# Minibinder design against a Streptomyces beta/gamma crystallin domain

The target is a beta/gamma crystallin domain-containing protein from Streptomyces.

Target sequence: MTSAALLTSLSLGATSASAINGVDCGPAEFLKLQVHDGAWGFEWCFANAGEYPFATILWATKIETGNNRVQWFGDGRWQPAQPIEKWTTFTWPNYPGGVRIDRIRIL

Starting binder sequence: MKVSLSFPGKPPLPVEADDMDFAMYAQLSAVKLAKRAAKEGKSPEELMKIAQREIERLKRERRAA

This is the structural model for those sequences.
């Protein structure tokens, strides 16, 4: 008697939403992102694994990963291929205005 | 949740909100209006007031919903 088909269906249902959410920027363990739209700057902080999409065109100037491994989506790809490691301050020295960022990911 | 919105040479504008989606929406909406006002020649002081008013308007609208 082979009943494995039901278990296969249950495993497919686990592809649901990201757990990532915004948090206060005080604690250093949280992902901290510096972005801007023109002259206007934003500081946003995130916890938990997942992808967070941004609704408008934004430019990232600094990522502080805290206790997270991190990628950003820009120019049609997740970057860097090897995620930014925990406890890393990542910047783009050759791009003073930052890089286009459409989403942020905690792995 | 407390996030901030910044403009060069001005004190950051804190935004207190109950979730990230609203905080981001309010900040981005405020910036959209401020950028429009900048095109009309408004001063940095006026831009900050416009941004602050929009954020407060959205907070009032949210409470009334």
């Amino acid at each position: 008697m082979t009943s494995a088909a039901l278990l296969t269906s249950l495993s497919l249902g686990a592809t649901s939403a990201s757990a990532i959410n915004g948090v206060d920027c005080g604690p250093a363990e949280f992902l901290k992102l510096q972005v801007h739209d023109g002259a206007w700057g934003f500081e946003w902080c995130f916890a938990n694994a997942g992808e967070y999409p941004f609704a408008t065109i934004l430019w990232a100037t600094k990522i502080e990963t805290g206790n997270n491994r991190v990628q950003w989506f820009g120019d049609g790809r997740w970057q860097p291929a090897q995620p930014i490691e925990k406890w890393t301050t990542f910047t783009w020295p050759n791009y003073p205005g930052g890089v286009r960022i459409d989403r942020i990911r905690i792995l | 949740m407390k996030v901030s919105l910044s403009f060069p040479g001005k004190p950051p504008l804190p935004v207190e909100a109950d979730d990230m989606d609203f905080a981001m929406y309010a900040q981005l909406s405020a910036v959209k209006l401020a950028k429009r006002a900048a095109k009309e020649g408004k001063s940095p002081e006026e831009l900050m007031k416009i941004a602050q008013r929009e954020i407060e308007r959205l907070k009032r609208e949210r409470r009334a919903a």

All structures and binding effects described here come from computation rather than measurement.

## Design 1: Phe7→Tyr

Once Phe7→Tyr is introduced, the predicted interaction with the target strengthens. Either ring at this binder loop position rests against the target's Ala39 and Trp40. Tyrosine adds a hydroxyl but no new contact, so the contacts leave the gain unexplained. The substitution is carried forward.

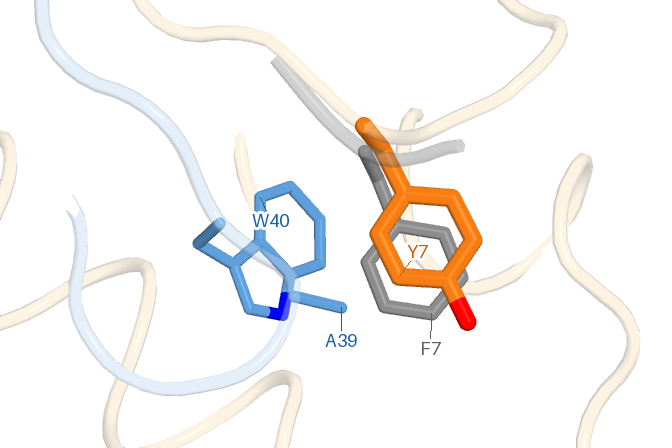
Phe7→Tyr, with the old side chain in gray, the new one in orange, and target Ala39 and Trp40 in blue. Dashes in these pictures mark polar contacts in a single prediction; the text counts only contacts that most of the models share.

## Design 2: Leu5→Thr

With Leu5→Thr, predicted binding gets much worse. Leu5, on the binder's strand, lies against target Trp40 and Phe42, whereas the threonine variant cannot be placed reliably on the target. A polar hydroxyl probably suits these aromatic rings poorly. Leu5 stays.

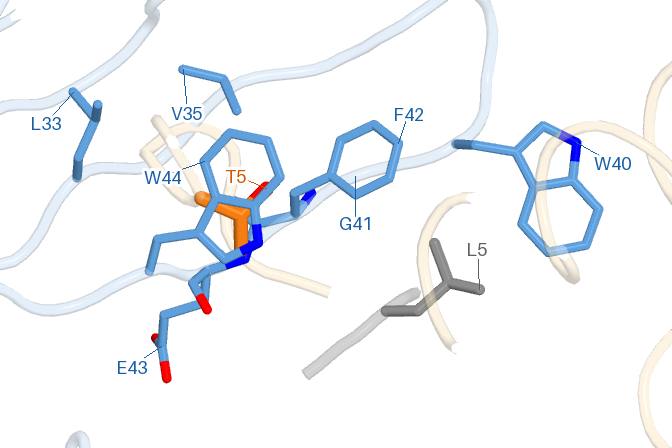
Leu5→Thr laid onto the earlier design's pose, near target Trp40, Phe42 and Trp44.

## Design 3: Met1→Phe + Ser6→Thr

The modelled interaction of the Met1→Phe + Ser6→Thr variant loses strength against the best design so far. Both binder strand positions keep their partners: Phe1 touches target Gly22 and Val23, and Thr6 hydrogen-bonds to target Gly41. Elsewhere, binder Lys35 gains packing against target Asp37, but binder Ser4 loses its backbone hydrogen bond to target Glu43, and binder Met20 leaves target Tyr52. Poorer strand pairing may be the cost, though neither substitution can be blamed alone. Both are dropped.

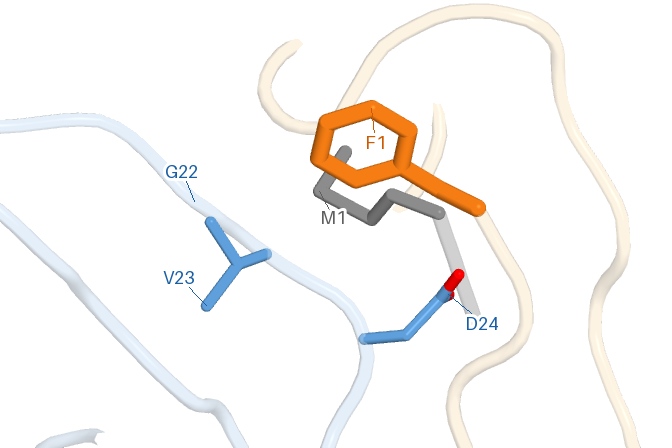
Met1→Phe beside target Gly22, Val23 and Asp24.

## Design 4: Gln27→Met

Gln27→Met makes for a better predicted binder. In the binder's first helix, Gln27 touches target Phe42 and hydrogen-bonds to target Trp44. Methionine gives up that bond and packs against both rings, suggesting that this patch rewards nonpolar coverage more than a polar partner. Met27 is kept.

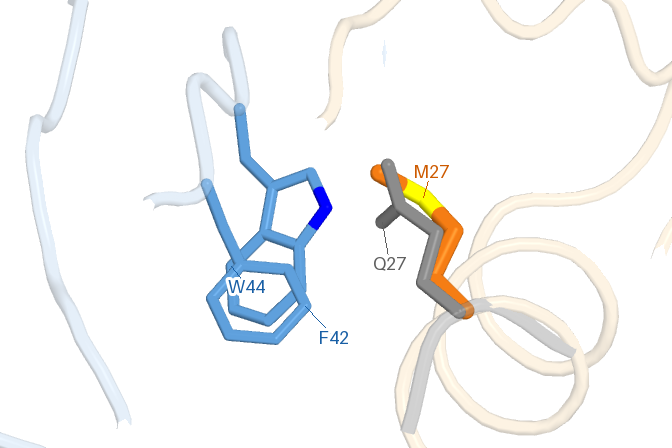
Gln27→Met with target Phe42 and Trp44.

## Design 5: Ala51→Leu

The computed verdict on Ala51→Leu is strongly detrimental. Both side chains contact target Trp40 from the binder's second helix, but the variant loses the backbone hydrogen bond between binder Lys2 and target Cys25. Extra bulk beside Trp40 may shift the binder enough to disturb its strand. Ala51 stays.

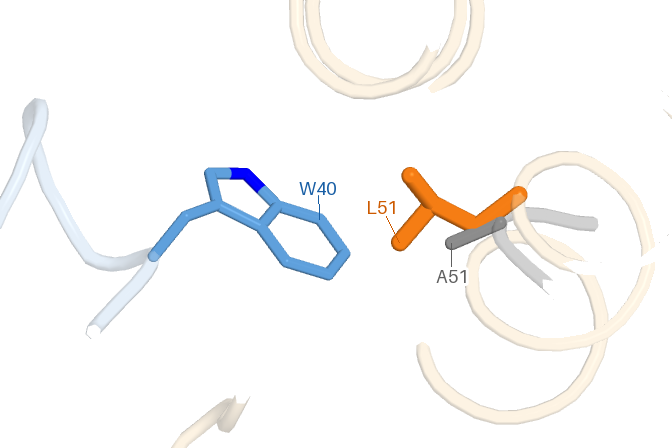
Ala51→Leu next to target Trp40.

## Design 6: Leu28→Phe + Lys35→Arg

Under Leu28→Phe + Lys35→Arg, predicted binding is better. Both sit in the binder's first helix. Phe28 keeps leucine's contacts with target Phe42 and Thr56 and also reaches Trp44 and Leu58. Arg35 retains the packing and salt bridge with target Asp37 and adds a hydrogen bond to its backbone. Binder Met1 also picks up target Asp24, and binder Met24 picks up target Phe46.

The broader ring and arginine's extra hydrogen-bond donors could each help, but their shares cannot be separated. Both are carried forward.

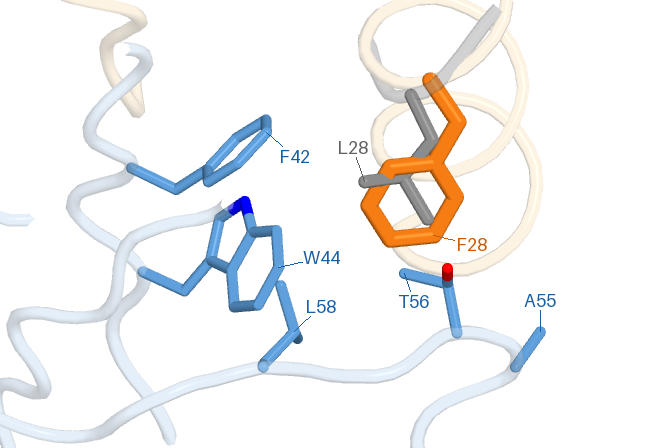
Leu28→Phe among target Phe42, Trp44, Thr56 and Leu58.

## Design 7: Met20→Ser

Once Met20→Ser is introduced, the modelled interaction weakens sharply. Met20, in the binder's first helix, nestles among target Gly22, Trp44, Phe46 and Tyr52. Serine makes only a backbone hydrogen bond to Tyr52, and other binder contacts around Trp44 and Phe46 rearrange. The short polar side chain probably leaves this aromatic patch underfilled. Met20 is retained.

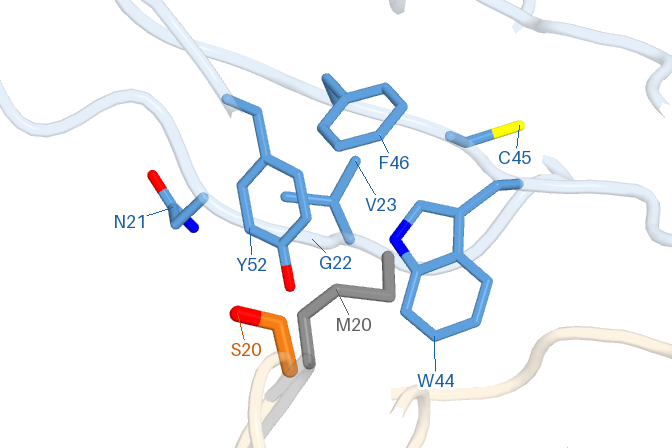
Met20→Ser with target Gly22, Trp44, Phe46 and Tyr52.

## Design 8: Met48→Val

With Met48→Val, predicted binding stays about where it was. Methionine in the binder's second helix leans on target Trp40, which valine only grazes, and binder Ser6 loses a hydrogen bond to the backbone of target Gly41. These contacts appear to be dispensable, but with nothing gained, Met48 stays.

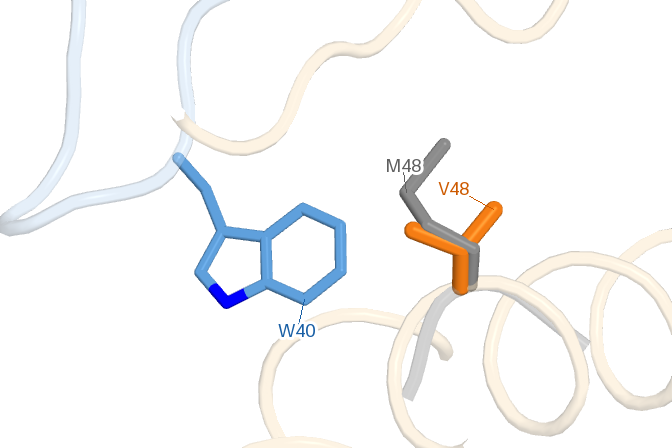
Met48→Val beside target Trp40.

## Design 9: Pro8→Trp

The Pro8→Trp variant roughly keeps the predicted binding strength of the best design so far. This binder loop position still touches target Ala39 and now forms a backbone hydrogen bond with it, plausibly using the amide hydrogen that proline lacks. Binder Arg35 meanwhile loses its packing against target Asp37, which may offset any benefit. Pro8 remains.

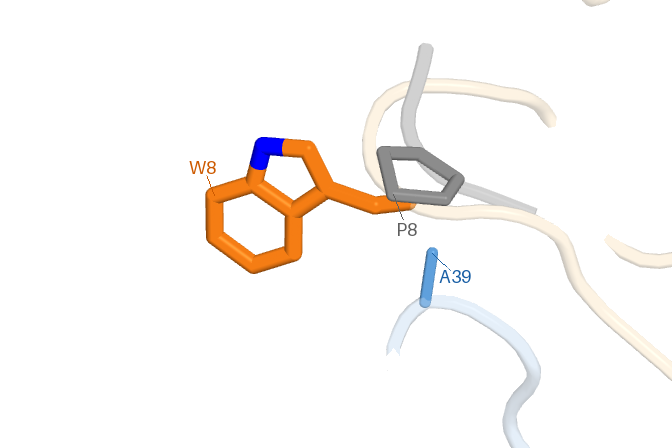
Pro8→Trp next to target Ala39.

## Design 10: Leu5→Val

Leu5→Val makes for an essentially unchanged binder in the predictions. Valine preserves the strand's contacts with target Trp40 and Phe42. It has nearly the shape of threonine, so the loss in design 2 likely reflects polarity rather than smaller size or branching. Valine is not adopted.

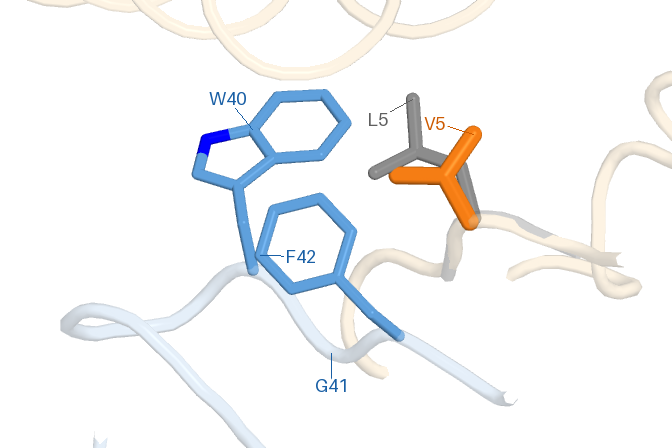
Leu5→Val with target Trp40, Gly41 and Phe42.

## Design 11: Ala51→Lys

The predicted verdict on Ala51→Lys is severely detrimental. Alanine sits against target Trp40, while the lysine variant yields no trustworthy bound arrangement. Together with the leucine result, this suggests that the position has little room, and burying a charge may add a further penalty. The binder keeps Ala51.

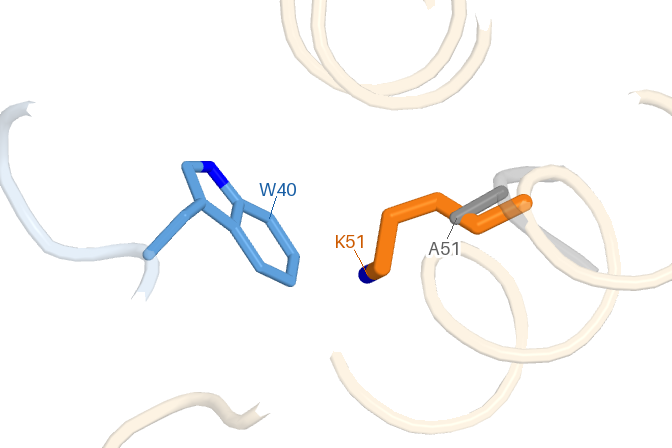
Ala51→Lys beside target Trp40.

## Design 12: Met24→Asn + Arg35→Gln

Under Met24→Asn + Arg35→Gln, computed binding is far worse. In the binder's first helix, Met24 contacts target Trp44, Phe46, Tyr52 and Phe54. Asparagine trades Phe46 for target Ala55 and hydrogen-bonds to Tyr52 and the target backbone at Pro53 and Ala55. Binder Gln35 hydrogen-bonds to target Asp37 but cannot form the salt bridge. The start of the binder's strand also loses contacts with target Val23, Asp24 and Cys25.

The new hydrogen bonds apparently fail to repay the lost nonpolar surface and charge pairing, though this design cannot apportion the damage. Neither substitution is kept.

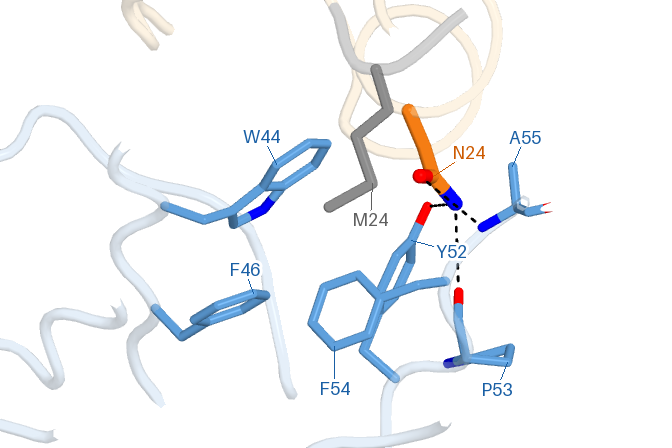
Met24→Asn among target Trp44, Phe46, Tyr52, Pro53, Phe54 and Ala55.

## Design 13: Val3→Lys + Pro8→Leu

Once Val3→Lys + Pro8→Leu is introduced, the predicted interaction weakens greatly. Beforehand, Val3 on the binder's strand touches target Trp44, and Pro8 in its loop touches target Ala39. Afterwards, the binder's placement is too uncertain to assign contacts. Since position 8 tolerates tryptophan, a charge replacing nonpolar Val3 is the likelier cause, but it is not tested alone. Both are discarded.

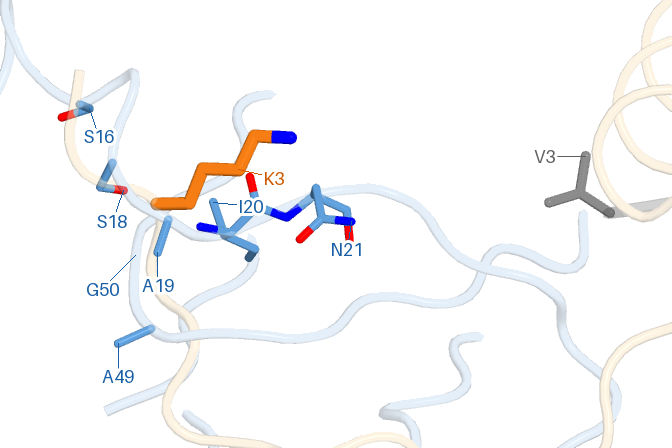
Val3→Lys laid onto the earlier design's pose, with target Ala19, Ile20, Asn21 and Ala49.

## Design 14: Leu5→Phe

With Leu5→Phe, modelled binding gets worse. Phenylalanine still meets target Trp40 and Phe42, but binder Lys2 and Ser6 lose hydrogen bonds to target Cys25 and Gly41, respectively, and binder Leu47 parts from Trp40. The ring is nonpolar but probably too bulky for the strand to sit properly. Leu5 is retained.

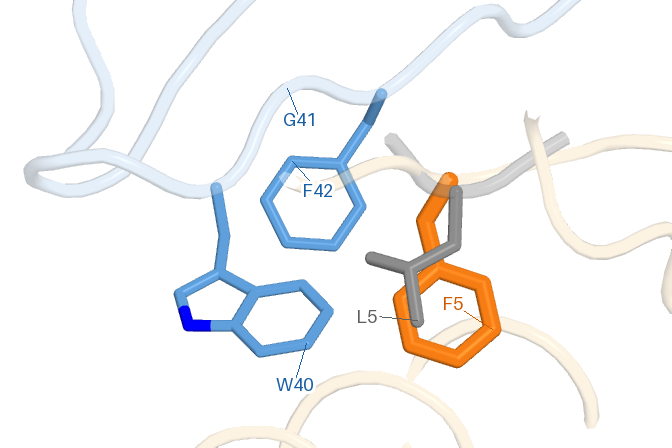
Leu5→Phe with target Trp40, Gly41 and Phe42.

## Design 15: Arg35→Gln

The predicted interaction of the Arg35→Gln variant loses strength against the best design so far. Arginine's salt bridge, hydrogen bond and packing with target Asp37 give way to glancing contact with target Asp37 and Trp40. This argues for a long, positive side chain here. The loss is smaller than in design 12, implying that Met24→Asn does additional harm there. Arg35 stays.

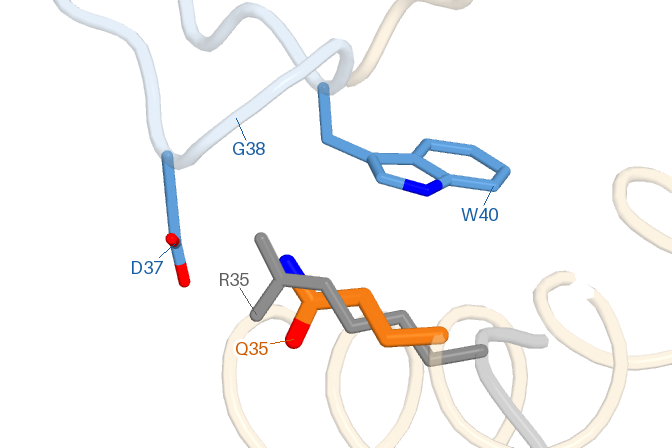
Arg35→Gln near target Asp37, Gly38 and Trp40.

## Design 16: Pro8→His

Pro8→His makes for a binder of about the same predicted strength. Like tryptophan, histidine keeps the loop's contact with target Ala39 and adds a backbone hydrogen bond, while binder Arg35 stops packing against target Asp37. Side-chain identity seems to matter little here, and Pro8 is kept.

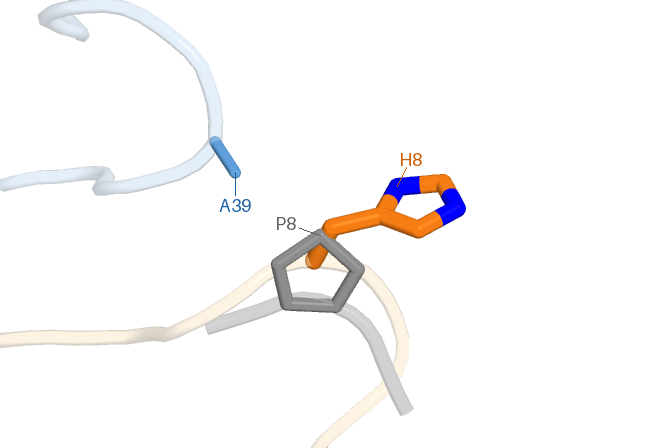
Pro8→His next to target Ala39.

## The best design overall

The best design is design 6, which carries Phe7→Tyr + Gln27→Met + Leu28→Phe + Lys35→Arg. It is predicted to bind far better than the starting binder, with a confidently modelled interface.

Final binder sequence: MKVSLSYPGKPPLPVEADDMDFAMYAMFSAVKLARRAAKEGKSPEELMKIAQREIERLKRERRAA

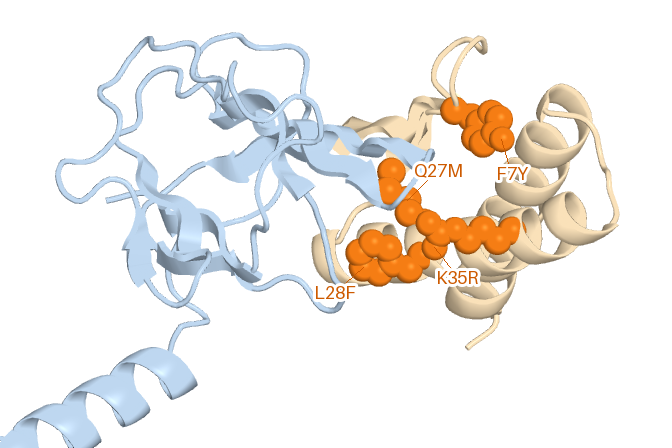
The whole final complex, with the target in pale blue, the binder in pale orange and side chains that differ from the start as orange spheres.

## What this target wants from a binder

The predictions favor nonpolar coverage of the target's aromatic residues: Trp40, Phe42, Trp44, Phe46, Tyr52 and Phe54. The binder's first helix supplies it through Met20, Met24, Met27, Phe28 and Val31, flanked by Asp21 hydrogen-bonding to target Tyr52 and a positive Arg35 pairing with target Asp37.

Along the binder's strand, the favored arrangement has Lys2, Ser4 and Ser6 bonding backbone to backbone with target Cys25, Glu43 and Gly41, while Val3 and a leucine or valine at position 5 face the rings. Near target Trp40, the predictions prefer tyrosine at binder position 7 and a small alanine at 51. Positions 8 and 48 tolerate the single substitutions tried.

The changes to avoid in the binder, by these predictions, are polar residues at 5 and 20, and probably at 3 and 24; extra bulk at 5 or 51; and loss of the positive charge at 35.